# Mutating a minibinder against the chaperone NapD

The target was NapD from Desulfobulbus sp., a chaperone of the family that assists the maturation of periplasmic nitrate reductase.

Target sequence, possibly a single domain of the protein: MLIHTRLFMVVGGVVITVSPADKREVELALIKLMGVQVYGSDEEGNIIATITSEDEATMNTVIENINVLAPVTRVHIAYLNNDTVDDNFM

The site lay mostly on the target's β-strands. It included nonpolar Val15, Ile48 and Ala78, aromatic Tyr39, His76 and Tyr79, and a stretch running from Gly40 through Asp42 into the loop carrying Glu44.

The starting binder, 88 residues long: MSFFPVIPFFAKLSESQRKSFIENVLGEYNFTFDDILRALEDFLESEEAKREALEVFAENLDLIGRKIGLSSEEVEKIRSLVEEYLSQ

Co-folded model of the target and the binder:
């Protein structure tokens, strides 16, 4: 009997708001962060990305590291975990 | 916030993740019909990889419309534009 538990990861969808003048610099900083993938942005300085981490505590640390980037004014996250056959808790 | 980056983003999510994002994030940005229409027109003119993103967007359009408060006529106008592109 095989248990279908594989990697248990937390995924968040995020909108990160910065001033438009700082957007490109923040995007470059974001792609260097562990587990962060940038997917696009708008001309108002909103950046859409995902964060993947091993647990919620790690996710919160990544969010705080984004929040303390000086140009960042807001981080809005939705947890997106519910999709694997291996999701034992969610 | 512009709706433009949301369109390709949906293709990167699973079905339940899209529902969660629509329910918990999109409602906070006060998107209108005009915001979505403009974003879609801009996306169709862009260099982005489009087909999968548009298929996924169209599949979720009813939920997006309910969350944002679009009429059925507005939803069907958006769907028509997507379907016209995909029929090529």
């Amino acid at each position: 009997m095989l248990i279908h538990t594989r990697l248990f990861m937390v995924v968040g969808g995020v909108v990160i708001t910065v001033s438009p003048a700082d957007k490109r610099e923040v995007e470059l900083a974001l792609i260097k962060l562990m587990g962060v993938q940038v997917y696009g942005s708008d001309e108002e300085g909103n950046i859409i990305a995902t964060i993947t981490s091993e647990d919620e505590a790690t996710m919160n640390t990544v969010i705080e590291n984004i929040n303390v980037l000086a140009p960042v004014t807001r981080v809005h996250i939705a947890y997106l975990n519910n999709d694997t056959v291996d999701d034992n808790f969610m | 916030m512009s709706f433009f980056p949301v369109i390709p983003f949906f293709a990167k999510l699973s079905e339940s993740q899209r529902k969660s994002f629509i329910e918990n994030v999109l409602g906070e940005y006060n998107f209108t019909f005009d915001d979505i229409l403009r974003a879609l027109e801009d996306f169709l003119e862009s260099e982005e990889a489009k087909r999968e993103a548009l298929e996924v967007f169209a599949e979720n359009l009813d939920l997006i419309g309910r969350k944002i408060g679009l009429s059925s006529e507005e939803v069907e106008k958006i769907r028509s534009l997507v379907e016209e592109y995909l029929s090529q």

The binder met this surface with its N-terminus, its first two helices and the adjoining loops. Nothing was measured, and every structure and outcome below came from a model that predicts structures. At each step a script mutated the best design so far, called the reference, and the variant was compared with it. Mutated residues always belong to the binder.

## Step 1: Met1 to Leu

Met1, at the binder's N-terminal tip, rested against target Val15. With leucine there, predicted affinity fell, and the starting design remained the reference. The model could not place the variant with confidence, so there were no contacts to interpret. Branched leucine may have adapted less easily than flexible methionine in this setting.

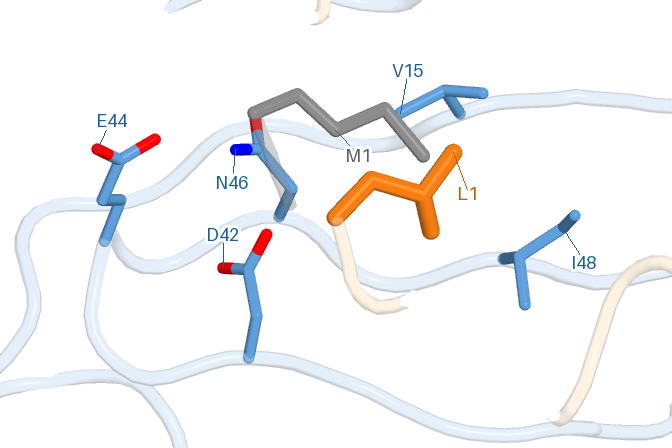
Met1 to Leu near target Val15, Glu44 and Asn46, with the old side chain gray, the new one orange and target residues blue. These views use one predicted model apiece and draw its polar contacts as dashes; only those that persist from model to model count as bonds in the text.

## Step 2: Lys12 to His

Lys12, in helix 1, lay against target Tyr39. Changing it to histidine raised predicted affinity, and the variant became the reference. His12 kept the same partner. A flat imidazole ring may suit the tyrosine better than a long, mobile lysine, which has more freedom to lose on binding.

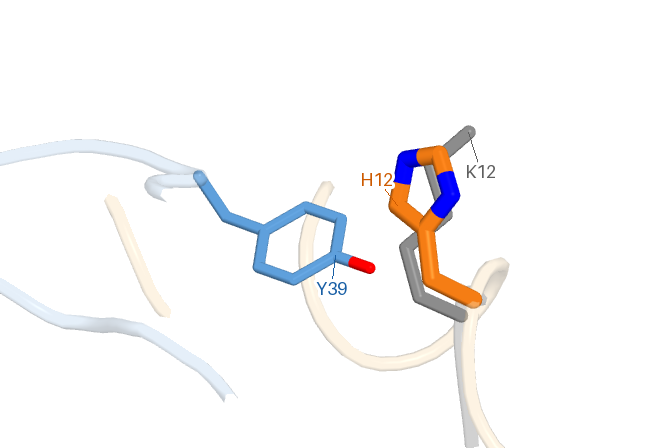
Lys12 to His beside target Tyr39.

## Step 3: Met1 to Leu and Pro5 to Leu

Met1 now touched target Val15 and Asn46 and made a backbone hydrogen bond to Glu44. Pro5, in helix 1, sat on target Gly40 and Ile48. Predicted affinity rose when both became leucine, and both mutations were carried forward.

Leu1 preserved methionine's contacts, while Leu5 kept proline's and extended to target Ser41 and Asp42. Binder Phe9 gained target Ala49, binder Ser20 hydrogen-bonded to the backbone of target Tyr79, and binder Phe21 left target Ile48. Glycine leaves a strand's surface open, and leucine plausibly covered it better than proline. Leu5 was not tested alone, however, so the gain belongs to the pair.

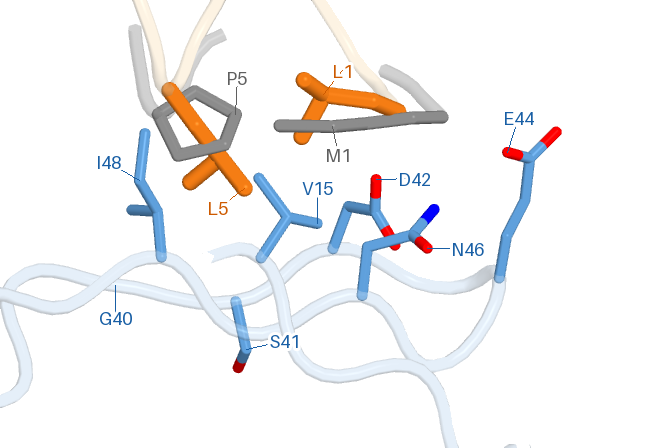
Pro5 to Leu and Met1 to Leu, with target Val15, Gly40, Asp42, Glu44 and Ile48.

## Step 4: Ser2 to Tyr, Gln17 to Phe and Glu28 to Ala

Ser2, in the N-terminal loop, touched target Asp42 and made a backbone hydrogen bond to it. In helix 2, Gln17 contacted target Val11 and Leu80, and Glu28 contacted His76. The triple mutation brought a large fall in predicted affinity and was discarded. No reliable binding pose emerged. The added rings could have crowded the interface, or alanine could have been too short to reach the histidine, but these effects could not be separated.

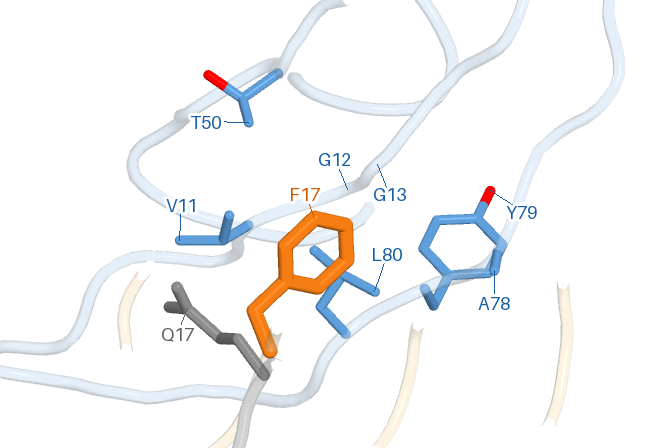
Gln17 to Phe, drawn on the reference pose with target Val11, Thr50, Tyr79 and Leu80.

## Step 5: Phe21 to Tyr and Glu28 to Pro

Both positions lay in helix 2, with Phe21 against target Leu80 and Glu28 against target His76. Predicted affinity fell sharply, leaving the reference unchanged. The variant's placement was uncertain, and either mutation might have been responsible. Tyrosine adds a hydroxyl that is costly to bury without a partner, while proline lacks the amide hydrogen needed to continue a helix.

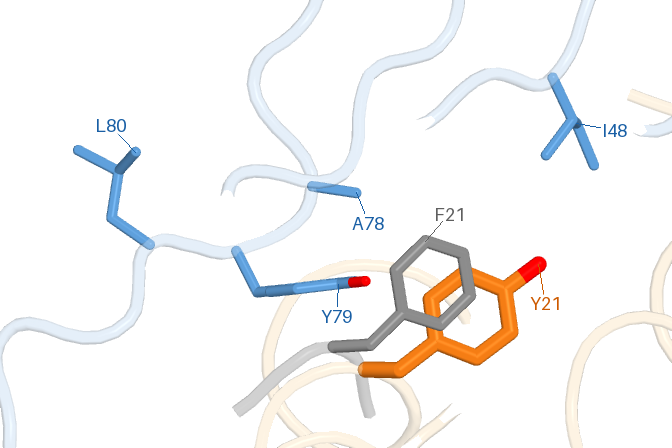
Phe21 to Tyr near target Ile48, Ala78, Tyr79 and Leu80.

## Step 6: Leu13 to Phe

Leu13, in the loop between helices 1 and 2, only grazed target Thr50 and Leu80. Phenylalanine lowered predicted affinity and was not kept.

The ring did settle against target Gly13, Thr50 and Leu80. Binder Gln17 also gained a hydrogen bond to the Leu80 backbone, while binder Ser20 lost touch with that residue. These contacts did not explain the fall, a reminder that touching more of a target need not mean fitting it better.

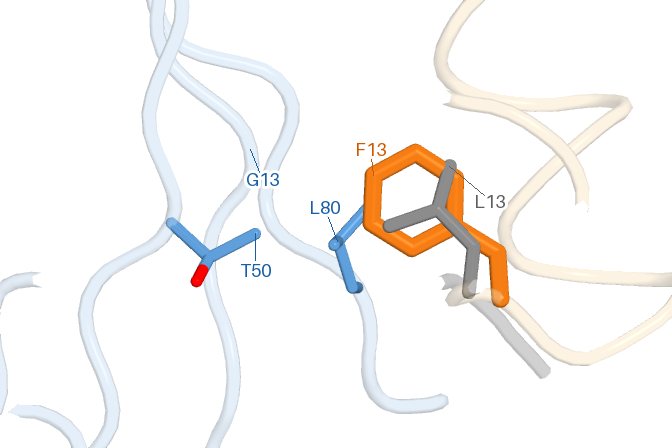
Leu13 to Phe with target Gly13, Thr50 and Leu80.

## Step 7: Phe4 to Lys

Phe4, in helix 1, had no consistent contact with the target. Predicted affinity rose with lysine in its place, making this the new reference.

Lys4 made no consistent contact either, but the interface shifted. Binder Phe9 gained a backbone hydrogen bond to target Tyr39, and both Phe9 and Leu13 came to rest on target Tyr79. Contacts were lost between binder Leu1 and target Val15, Phe9 and target Ala49, and Gln17 and target Leu80. The benefit was presumably indirect, perhaps because replacing a greasy side chain with a soluble one let helix 1 seat differently.

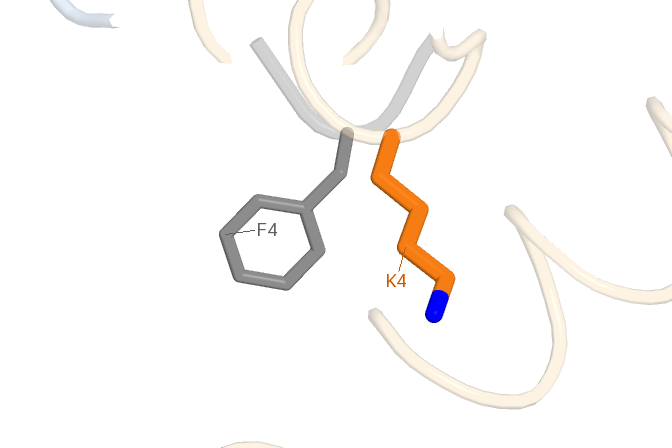
Phe4 to Lys, with no target residue near enough to draw.

## Step 8: Leu5 to Tyr

Leu5 covered target Gly40, Ser41, Asp42 and Ile48. Tyrosine caused a steep fall in predicted affinity, so leucine stayed. The model found no convincing pose for the variant. A space that had accepted proline and leucine may have been too shallow for a long, rigid ring.

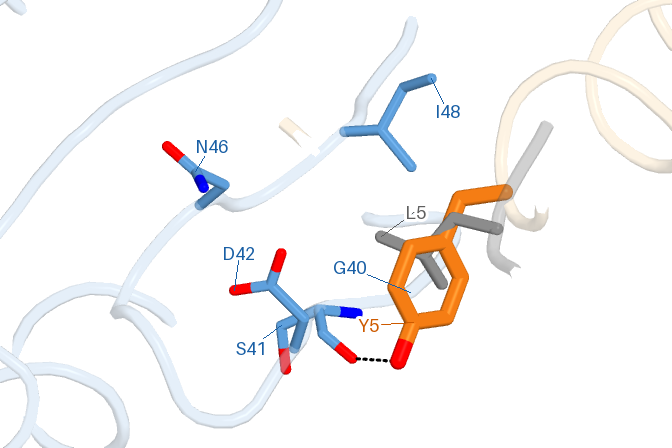
Leu5 to Tyr with target Gly40, Ser41, Asp42 and Ile48.

## Step 9: Leu13 to Val and Phe21 to Arg

Leu13 leaned on target Tyr79, and Phe21 now lay over target Val15 and Ala78. Together the mutations lowered predicted affinity greatly, and neither was retained. The complex could not be modelled confidently. Arginine would bring a charge onto a nonpolar patch and valine would shorten the reach toward the tyrosine, so either could have contributed.

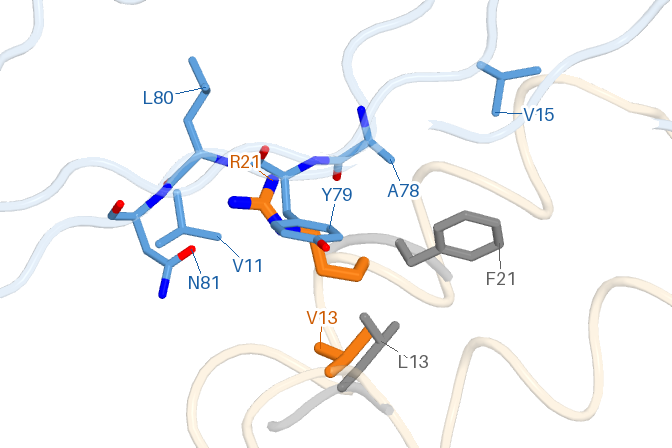
Phe21 to Arg and Leu13 to Val, drawn on the reference pose with target Val15, Ala78 and Tyr79.

## Step 10: Glu28 to Lys

Glu28, late in helix 2, rested against target His76. Predicted affinity fell on reversing its charge, and the reference kept glutamate.

Lys28 still touched the histidine, but binder Phe9 lost its backbone hydrogen bond to target Tyr39, and both Phe9 and Leu13 left target Tyr79. Binder Leu1, Phe9 and Phe21 picked up target Val15, Ala49 and Gly13, respectively. Much of the shift seen in step 7 was thus undone. An acid may be the better neighbor for histidine, which can carry a positive charge.

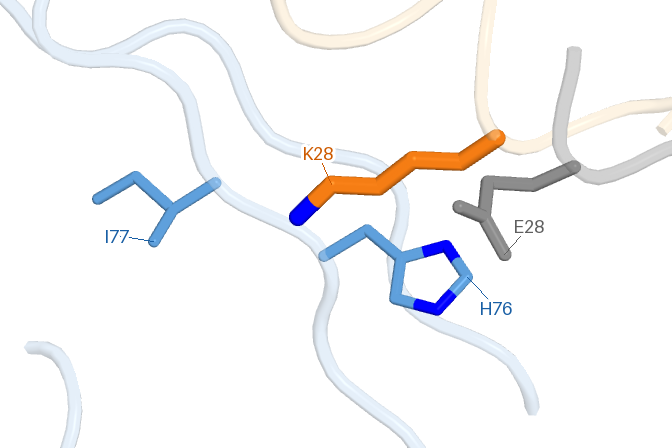
Glu28 to Lys beside target His76 and Ile77.

## Step 11: Leu13 to Phe

This mutation recurred in a binder carrying Lys4, where Leu13 touched target Tyr79. Predicted affinity fell a long way, and the variant was dropped.

Phe13 lay on target Thr50 and Leu80 instead. Binder Phe9 and Ser20 also lost Tyr79, and the backbone hydrogen bond from Phe9 to target Tyr39 disappeared, although binder Val25 gained target His76. The ring seemed to fit poorly here, and may have cost more than in step 6 because there was now a cluster around Tyr79 to disrupt.

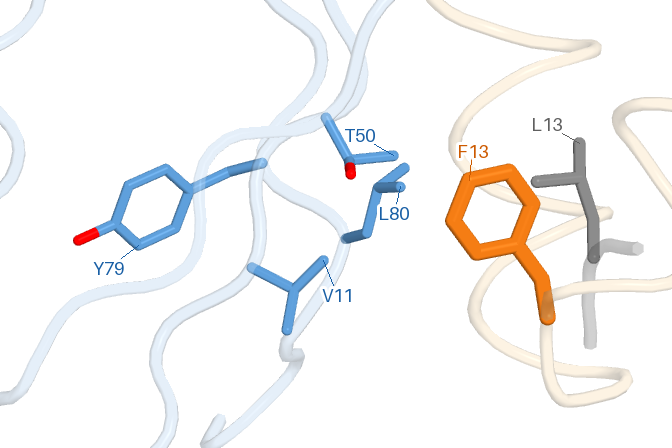
Leu13 to Phe with target Val11, Thr50, Tyr79 and Leu80.

## Step 12: Leu1 to Asn

Leu1 touched target Asn46 and made a backbone hydrogen bond to Glu44. With asparagine, the fall in predicted affinity was large, and Leu1 was retained. No dependable pose was obtained. Asparagine is close to leucine in size and can make the same backbone bond, which suggests that the side chain's nonpolar character mattered.

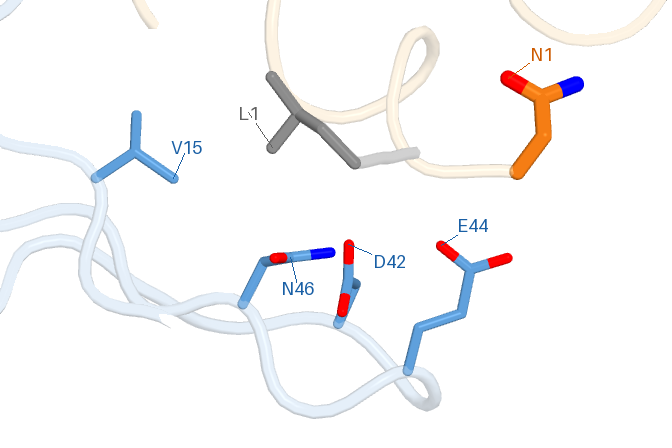
Leu1 to Asn, drawn on the reference pose with target Val15, Asp42, Glu44 and Asn46.

## Step 13: Phe9 to Met

Phe9, in helix 1, nestled among target Tyr39, Ile48, Thr50 and Tyr79, with a backbone hydrogen bond to Tyr39. Methionine sent predicted affinity down sharply and was rejected. The model no longer settled on a pose. Being hydrophobic was apparently insufficient here, and a broad, rigid ring probably bridged these target residues better than a slender chain could.

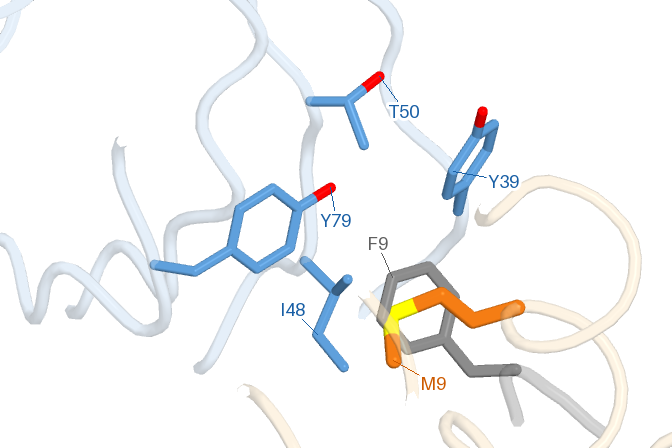
Phe9 to Met among target Tyr39, Ile48, Thr50 and Tyr79.

## Step 14: Ser2 to Asn, Pro8 to Gly and Phe43 to Tyr

Ser2 held target Asp42 through packing and a backbone hydrogen bond. Pro8, in helix 1, just brushed target Tyr39, and Phe43, in helix 3, had no lasting target contact. Predicted affinity rose, and all three mutations entered the reference.

Asn2 kept serine's interactions, Gly8 made a new backbone hydrogen bond to target Tyr39, and Tyr43 stayed off the interface. Binder Val25 lost target Val15. Removing proline's ring frees an amide hydrogen and allows a closer approach, which could account for the new bond, but no variant isolated any of the three mutations.

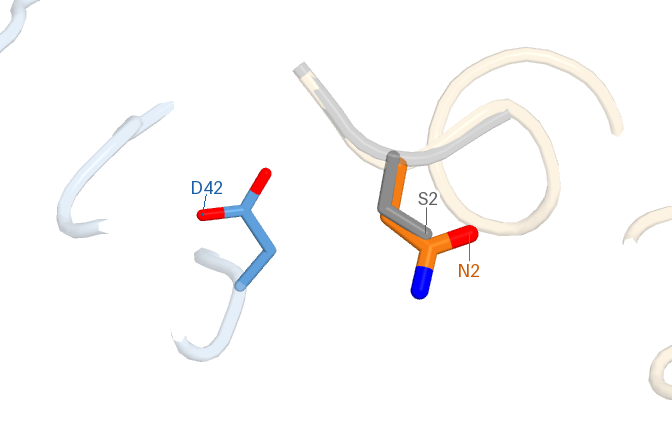
Ser2 to Asn beside target Asp42.

## Step 15: Leu13 to Phe

In the updated reference, Leu13 still lay against target Tyr79. Phenylalanine produced a large fall in predicted affinity, and leucine remained. This time the binder could not be positioned reliably. The same direction of change in three backgrounds suggested that the ring itself was a poor match for this loop position.

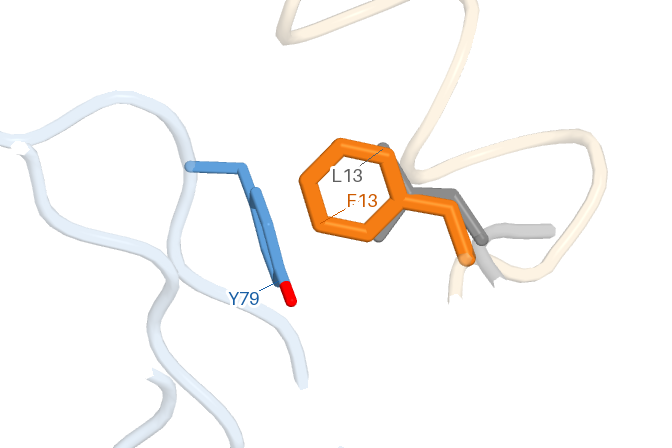
Leu13 to Phe beside target Tyr79.

## Step 16: Leu1 to Ala, Gln17 to Lys and Phe21 to Tyr

Leu1 contacted target Asn46 and the Glu44 loop position, the latter through a backbone hydrogen bond. Gln17 touched target Tyr79, and Phe21 covered target Val15 and Ala78. Predicted affinity fell steeply, and the set was discarded. With no trustworthy pose, the cause stayed open. Alanine removed nonpolar bulk, lysine added a charge, and tyrosine brought a hydroxyl to a nonpolar patch.

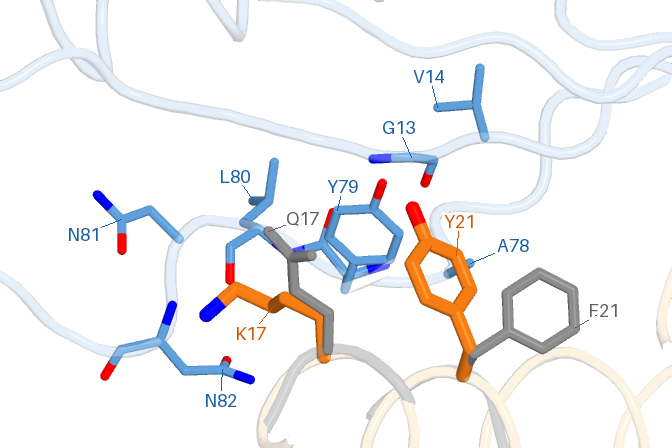
Phe21 to Tyr and Gln17 to Lys, drawn on the reference pose with target Ala78, Tyr79 and Leu80.

## Step 17: Gln17 to Tyr and Phe21 to Leu

These residues sat a turn apart in helix 2, Gln17 on target Tyr79 and Phe21 on target Val15 and Ala78. A large fall in predicted affinity followed, and the reference stood. The variant's binding mode was unresolved. Tyrosine may have crowded its neighbors, or leucine may have covered too little of the patch beneath it.

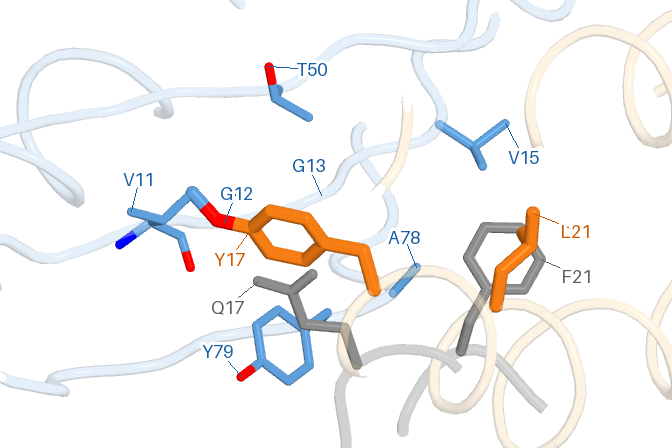
Gln17 to Tyr and Phe21 to Leu with target Val15, Thr50, Ala78 and Tyr79.

## The final design

The best design overall came from step 14. It carried Met1 to Leu, Ser2 to Asn, Phe4 to Lys, Pro5 to Leu, Pro8 to Gly, Lys12 to His and Phe43 to Tyr. Its predicted affinity was far above that of the start, and its interface was modelled with confidence.

Final sequence: LNFKLVIGFFAHLSESQRKSFIENVLGEYNFTFDDILRALEDYLESEEAKREALEVFAENLDLIGRKIGLSSEEVEKIRSLVEEYLSQ

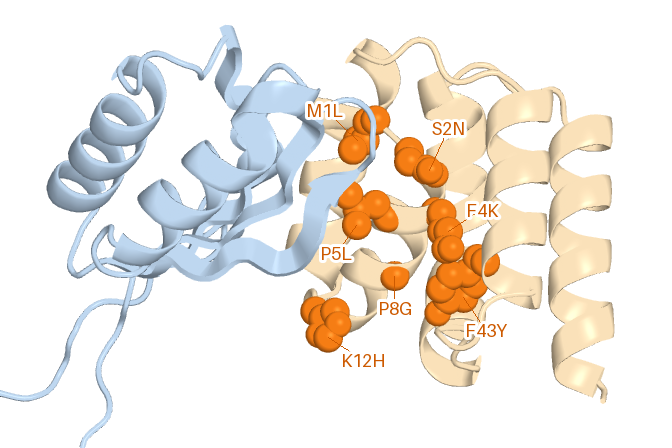
The final complex, with the target pale blue, the binder pale orange and side chains that differ from the start as orange spheres.

## What this target wants from a binder

The predictions favored a binder whose N-terminus and first helix followed the target from Tyr39 to Glu44, with backbone hydrogen bonds from binder positions 1, 2, 8 and 9. Along this stretch they favored a sizeable nonpolar residue at 1, leucine at 5 over target Gly40 and Ile48, phenylalanine at 9 between target Tyr39 and Tyr79, and histidine at 12 against Tyr39. Lysine was preferred to phenylalanine at 4, despite making no steady contact. Asn2, Gly8 and Tyr43 were supported only as a group.

On the other side of the site, the favored design gathered Leu13, Gln17 and Ser20 around target Tyr79, laid Phe21 over target Val15 and Ala78, and met target His76 with Glu28 and a hydrogen bond from Tyr29. Binder Val25 also covered Ala78, while Asn24 hydrogen-bonded to its backbone and Ser20 to target Asn82. Every variant altering Gln17 or Phe21 lost predicted affinity, but each carried other mutations, so the case for those residues is less direct.

The clearest substitutions to avoid, according to the predictions, were asparagine at 1, tyrosine at 5, methionine at 9, phenylalanine at 13 and lysine at 28.